Side-chain changes in a nanobody designed against an Rrf2 family transcriptional regulator

The target was an Rrf2 family transcriptional regulator from the FCB group.

Target sequence: MPSPVSIPESVSLAVHALVRMAAERDSVLKLGDLMVRPGSMDHLSKVMQKLVAAGMVSSRRGRSGGFLLAVDPSDIRLMDVWIALEGTFQSAVCPFAGRGCSMRECVFGTVASDAAHLIGDYFSRTTVADLAGLFMGKGN

Starting nanobody, numbered sequentially along the chain: EVQLVESGGGQVETGGSLRLSCQASGSVSKIYYTAWFRQRPGKEREFVATIFRDGNFTTYGSSVKGRFTISRDNAKSTVYLQMNSLKPEDTAVYYCYAYGTGGRSWGQGTQVTVSS

Backbone model:
Amino acid sequence: MPSPVSIPESVSLAVHALVRMAAERDSVLKLGDLMVRPGSMDHLSKVMQKLVAAGMVSSRRGRSGGFLLAVDPSDIRLMDVWIALEGTFQSAVCPFAGRGCSMRECVFGTVASDAAHLIGDYFSRTTVADLAGLFMGKGN
Amino acid sequence: EVQLVESGGGQVETGGSLRLSCQASGSVSKIYYTAWFRQRPGKEREFVATIFRDGNFTTYGSSVKGRFTISRDNAKSTVYLQMNSLKPEDTAVYYCYAYGTGGRSWGQGTQVTVSS
């Protein structure tokens, strides 16, 4: 079912996994511990491989194996995660943007571009550490 | 591997302008976005502006939007931050940051001081 806001599933899976690992820095976490949605195991596995390749996560093999952060979570910006998984951050949401739209003005005004700017700003300023402290550490 | 060198900091009066430069060297073709952050006295490092390699897409922190403009010159591998209508609260160390397939890099920072 389409959403008016499209954060790629790969990015969502990656951010959830990284935040979980940041909250449990002392533990090597298995793939099953990092799964937030049933049926996402194959996708999460591929996502974790990309995070390892990007140097954000280390993997350990064997019975006690799993995943742990390779860098301080304050050094991982959400935009870094997006780029590591998707390779690009697109501001255009119009299906005709790359193929040519004949309209002189977009019939939807600036709403799509404004949404892209909100997401871009948030992902550029926010680190995995920020999210782990906000959502996992419950204060008074 | 990417190295970033900032320049253009200095002292300026309230209402004045400065232009910061961030020159990249090394694996510059692997850079996907470049950003400016700043650290005001006694505060944590905060986001200022981002520019992406693809297109003219830019984003700005709310406190600088409308006053600061980020831009790039690809031929010189340089990203600029034009800072106009400067206020004393813009006093900070400004850091250049880049991320791409080659990893992340920070510059060493350049001081901007806005006097009243």

All structures and binding outcomes described here were computed, and none was measured.

1. Mutant p.Gly55Asn/p.Thr58Ala ranked higher than the starting nanobody and became the working design. In CDR2, Gly55 had made no stable contact, whereas Asn55 grazed target Phe89 and Gln90. Binder position 58 kept its backbone hydrogen bond to target His117, which evidently did not need threonine. The reach of asparagine may have helped, but the changes were not separated.

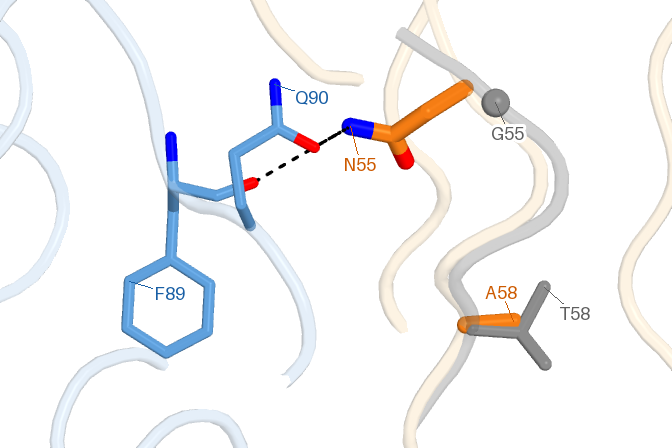
Changes p.Gly55Asn/p.Thr58Ala, with old side chains in gray, new ones in orange, and target Phe89 and Gln90 in blue. Dashes in these pictures mark polar contacts in a single prediction; a bond that most other predictions lack is treated as absent in the text.

2. The predicted effect of p.Phe52Val/p.Gly102Arg was positive, and both changes were kept. Binder Phe52 in CDR2 had rested against target Met79 and Phe89, while the smaller valine only brushed Thr88 and Phe89. CDR3 position 102 made no persistent contact before or after, so the contacts did not explain the gain.

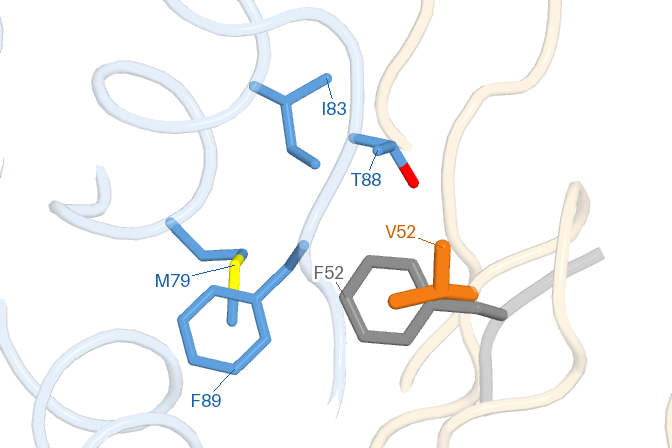
Change p.Phe52Val beside target Met79, Ile83, Thr88 and Phe89.

3. Mutant p.Phe57Gly/p.Ala58Tyr/p.Thr59Asp/p.Tyr97Asp was strongly disfavored by the calculation and was dropped. No reliable complex was modelled. Glycine removed the CDR2 ring that had covered target Phe89, Ser91, Ala116 and His117. Binder Thr59 had touched target His117 and Gly120, and binder Tyr97 had hydrogen-bonded to target Asp80. Lost packing and an acid placed near Asp80 were both plausible causes.

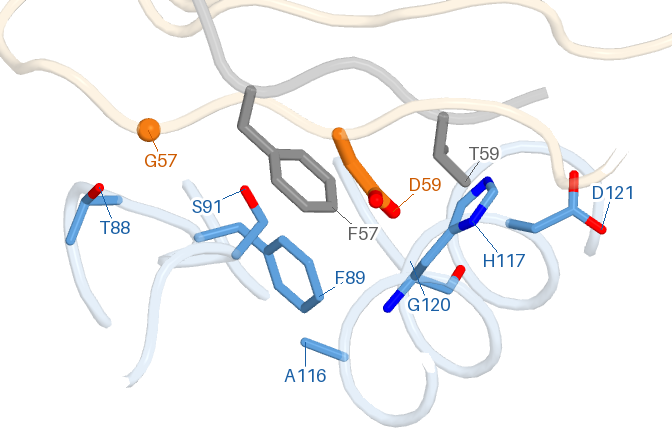
Changes p.Phe57Gly/p.Thr59Asp with target Phe89, Ala116, His117, Gly120 and Asp121.

4. Mutant p.Ala58Val/p.Tyr97Lys ranked far lower than the working design, which was retained. In CDR3, Tyr97 had lain against target Arg77 and hydrogen-bonded to Asp80; lysine instead formed a salt bridge with Asp80. Binder Val58 kept its backbone bond, but the hydrogen bond to target Ser124 passed from binder Thr50 to Thr59. The salt bridge may not have repaid the loss of the ring and the extra positive charge near target Arg77.

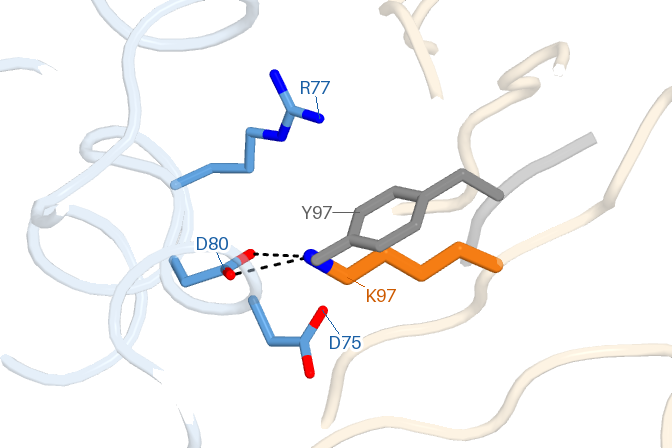
Change p.Tyr97Lys near target Asp75, Arg77 and Asp80.

5. The pair p.Asn55Asp/p.Tyr99Phe was expected to reduce affinity sharply and was not kept. Binder Asn55 had by now formed a hydrogen bond to the backbone of target Phe89, and Tyr99 in CDR3 had leaned on target Met56 and Asp80. Each change removed a side-chain hydrogen-bond donor, but the mutant could not be placed with confidence, and neither could be blamed alone.

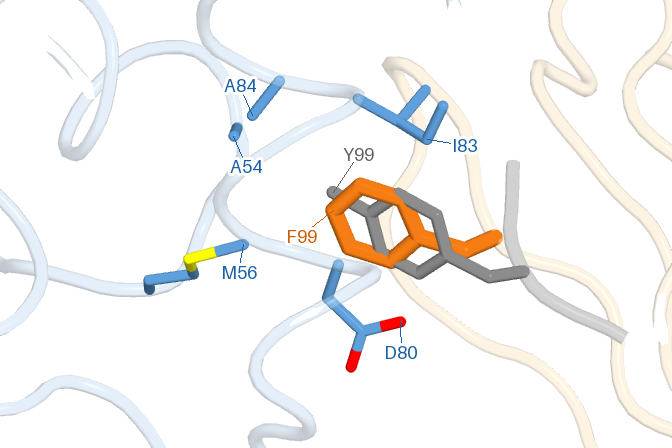
Change p.Tyr99Phe among target Met56, Asp80, Ile83 and Ala84.

6. For p.Tyr33Ile/p.Val52Ile, the predicted effect was strongly negative, and the working design stood. Tyr33 in CDR1 had packed against target Met79 and Ile83 while hydrogen-bonding to Asp80, whereas binder Val52 had made only glancing contact. Isoleucine offers neither ring nor hydroxyl, which may explain why no dependable binding geometry emerged, although added bulk at position 52 could have contributed.

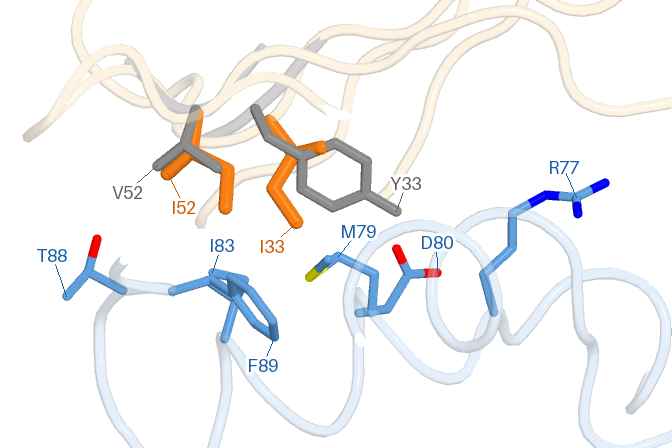
Changes p.Tyr33Ile/p.Val52Ile overlaid on the earlier pose, with target Met79, Asp80, Ile83 and Phe89.

7. The calculation heavily disfavored p.Tyr33Ala/p.Tyr99Asn, which was discarded. The binder tyrosines had together covered target Met56, Met79, Asp80 and Ile83, and the mutant had no well-defined position on the target. A methyl group and a short amide were probably poor substitutes on this largely hydrophobic patch.

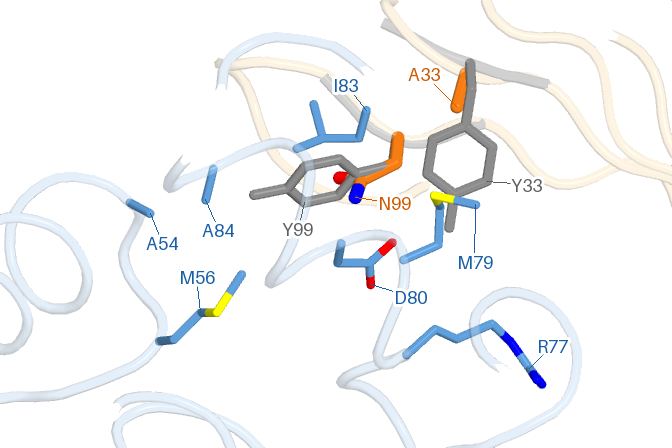
Changes p.Tyr33Ala/p.Tyr99Asn overlaid on the earlier pose, with target Met56, Met79, Asp80 and Ile83.

8. Mutant p.Tyr32Glu/p.Phe57Trp/p.Tyr99Phe/p.Gly100Leu was expected to enhance affinity and became the working design. Glu32 in CDR1 touched target Ile83 as tyrosine had, and binder Leu100, like glycine, made no lasting contact. The larger Trp57 of the binder stayed on target Phe89, Ala116 and His117, exchanging Ser91 for Gln90. Binder Phe99 added target Ile83 and Ala84 to Met56 and Asp80. Elsewhere, binder Asp54 and Asn55 engaged target Thr88, while binder Tyr97 left target Arg77. Broader aromatic packing may have helped, although no change was isolated. The acceptance of Phe99 here cast suspicion on Asp55 in mutant 5.

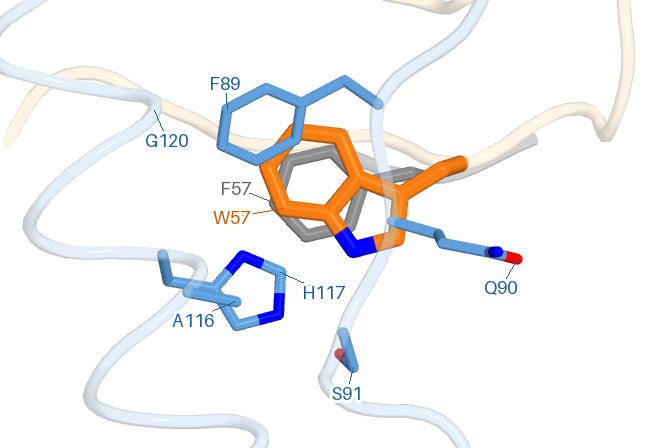
Change p.Phe57Trp against target Phe89, Gln90, Ser91, Ala116 and His117.

9. Mutant p.Tyr33Gly/p.Arg102Pro ranked much lower and was set aside. It yielded no trustworthy complex. In the working design, binder Arg102 now hydrogen-bonded to the backbone of target Val52 and Ala53 and lay over Ala54 and Gly55, at a helix end. Proline cannot donate such bonds and restricts loop shape, while Gly33 lacked the ring and hydroxyl of tyrosine. Either loss might have sufficed.

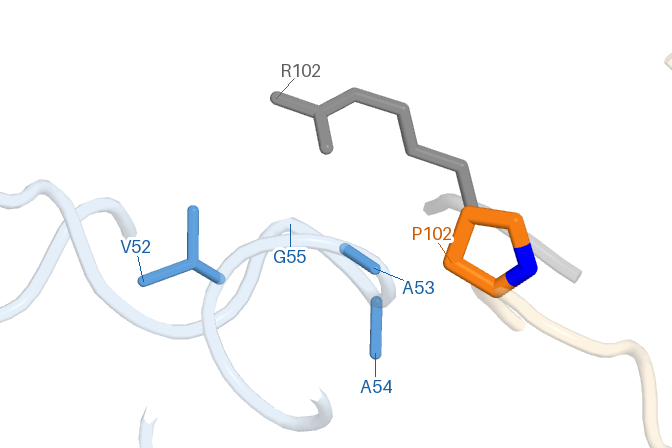
Change p.Arg102Pro beside target Val52, Ala53, Ala54 and Gly55.

10. The changes p.Tyr33Phe/p.Thr50Ser/p.Thr101Ser/p.Gly103Ser had a large negative predicted effect and were not adopted. The mutant's placement was uncertain. Phenylalanine lacked the hydroxyl that had bonded to target Asp80, whereas serine could in principle have preserved the bond from binder Thr50 to target Ser124. In CDR3, Thr101 had only skimmed the target, but Gly103 had shared a main-chain hydrogen bond with target Ala54. The missing hydroxyl or reduced backbone freedom may therefore have mattered.

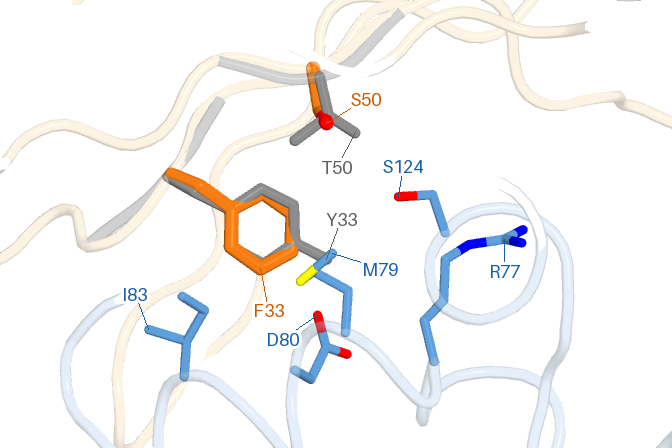
Changes p.Tyr33Phe/p.Thr50Ser overlaid on the earlier pose, with target Met79, Asp80, Ile83 and Ser124.

11. Mutant p.Val52Phe/p.Asn55Gly/p.Trp57Phe/p.Arg102Gly, which restored starting residues, was strongly disfavored and was not carried forward. Binder Phe52 packed more fully than valine, against target Met79, Ile83 and Phe89, and binder Phe57 resumed its original contacts. The glycines, however, gave up hydrogen bonds to target Thr88, Phe89, Val52 and Ala53, and binder Gly103 lost its bond to target Ala54. These polar contacts may have outweighed the recovered packing.

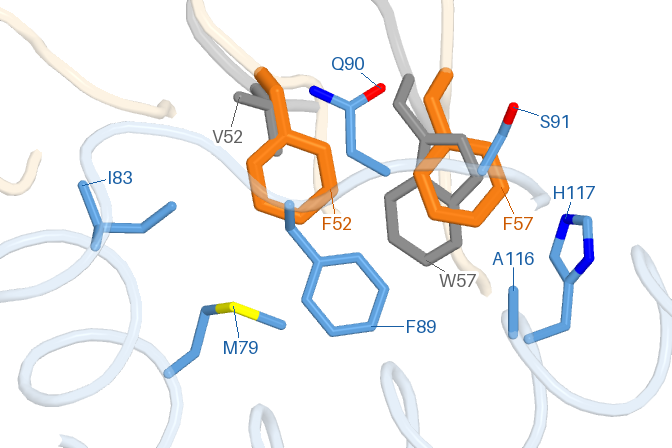
Changes p.Val52Phe/p.Trp57Phe with target Met79, Ile83, Phe89, Ala116 and His117.

12. With p.Thr50Lys/p.Tyr97Phe/p.Phe99Val/p.Arg104Ser, affinity was expected to fall steeply, so the working design remained. No credible bound arrangement was found. Arg104 in CDR3 had formed a salt bridge with target Asp80 and a hydrogen bond to the backbone of Asp75. The mutant removed that charge and the binder's Tyr97 hydroxyl, probably leaving Asp80 short of partners. It also shrank binder Phe99 and put a long cation where Thr50 had bonded to target Ser124, so the cause remained unresolved.

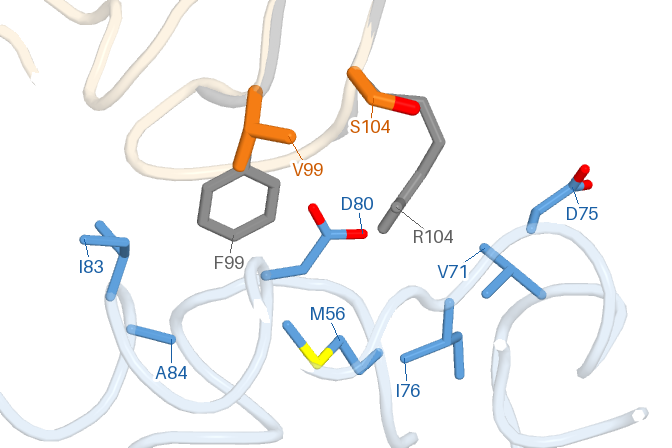
Changes p.Phe99Val/p.Arg104Ser overlaid on the earlier pose, with target Met56, Asp75, Asp80 and Ile83.

13. Mutant p.Tyr33Leu/p.Gly103Ile ranked far lower and was dropped. It could not be positioned reliably. Leucine, although hydrophobic, could not replace the hydrogen bond to target Asp80, and branched isoleucine may have disturbed the close approach of CDR3 to the backbone of target Ala54.

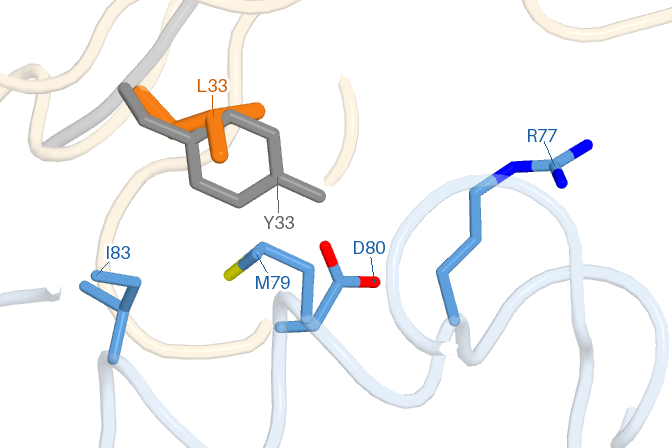
Change p.Tyr33Leu overlaid on the earlier pose, with target Arg77, Met79, Asp80 and Ile83.

14. The predicted effect of p.Thr101Asp/p.Arg104Asn was strongly negative, and neither change was kept. The bound geometry was unresolved. Binder Thr101 had lightly touched target Ala53 and Ala54, while binder Arg104 had engaged target Asp75 and Asp80. Neutral asparagine could not form the salt bridge, and a more negative CDR3 probably suited these acids poorly.

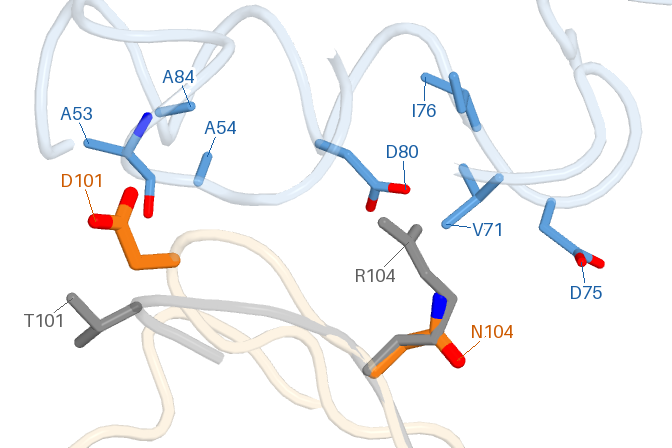
Changes p.Thr101Asp/p.Arg104Asn overlaid on the earlier pose, with target Ala53, Ala54, Asp75 and Asp80.

15. Mutant p.Trp57Met/p.Arg104Asn was expected to reduce affinity greatly and was discarded. No convincing complex resulted. Flexible methionine replaced the flat ring lying across target Phe89, Gln90, Ala116 and His117, and the arginine partner of target Asp80 was again absent. The recurrence suggested that binder Arg104 mattered, although it was never changed alone.

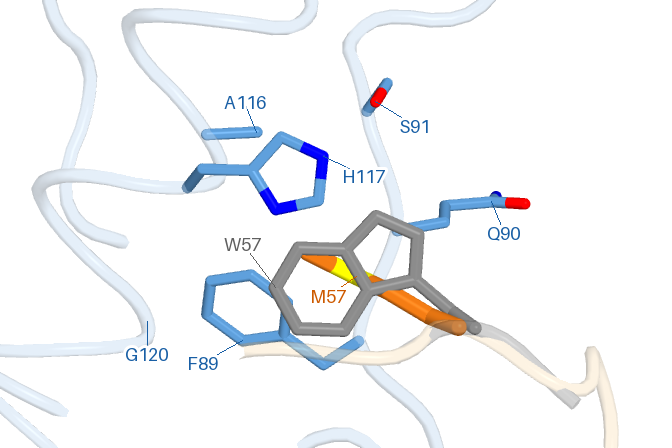
Change p.Trp57Met overlaid on the earlier pose, with target Phe89, Gln90, Ala116 and His117.

The best design was mutant 8, which ranked far higher than the starting nanobody and had a confidently predicted interface. It carried p.Tyr32Glu/p.Phe52Val/p.Gly55Asn/p.Phe57Trp/p.Thr58Ala/p.Tyr99Phe/p.Gly100Leu/p.Gly102Arg.

Final sequence: EVQLVESGGGQVETGGSLRLSCQASGSVSKIEYTAWFRQRPGKEREFVATIVRDNNWATYGSSVKGRFTISRDNAKSTVYLQMNSLKPEDTAVYYCYAFLTRGRSWGQGTQVTVSS

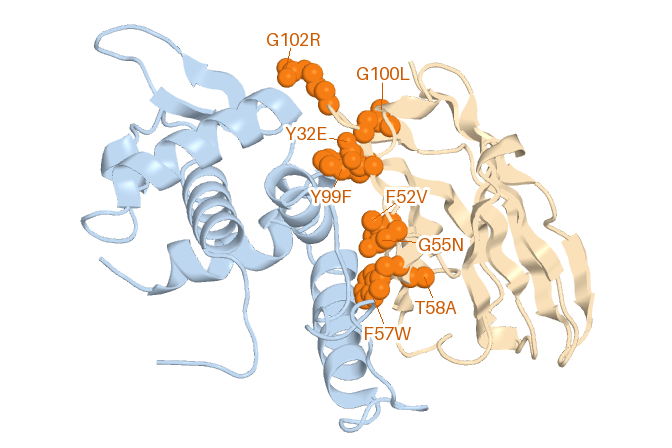
The final complex, with the target in pale blue, the binder in pale orange, and side chains differing from the start as orange spheres.

Overall, the predictions favored a binder that surrounded target Asp80 with the hydroxyls of Tyr33 and Tyr97 and the positive charge of Arg104. They also favored aromatic rings at binder positions 33 and 99, over target Met56, Met79 and Ile83, and at position 57, over target Phe89 and His117. Around this core, the preferred binder had hydrogen-bond donors at Asn55 and Arg102, a small hydroxyl residue at position 50 and glycine at 103, while its framework Phe37 and Phe47 supplied further packing.

The calculation disfavored mutants that replaced binder Tyr33, Tyr97 or Arg104, removed the rings at 57 or 99, or introduced aspartate at 55, 59, 97 or 101. Because every mutant combined changes, these preferences for individual positions remained inferences.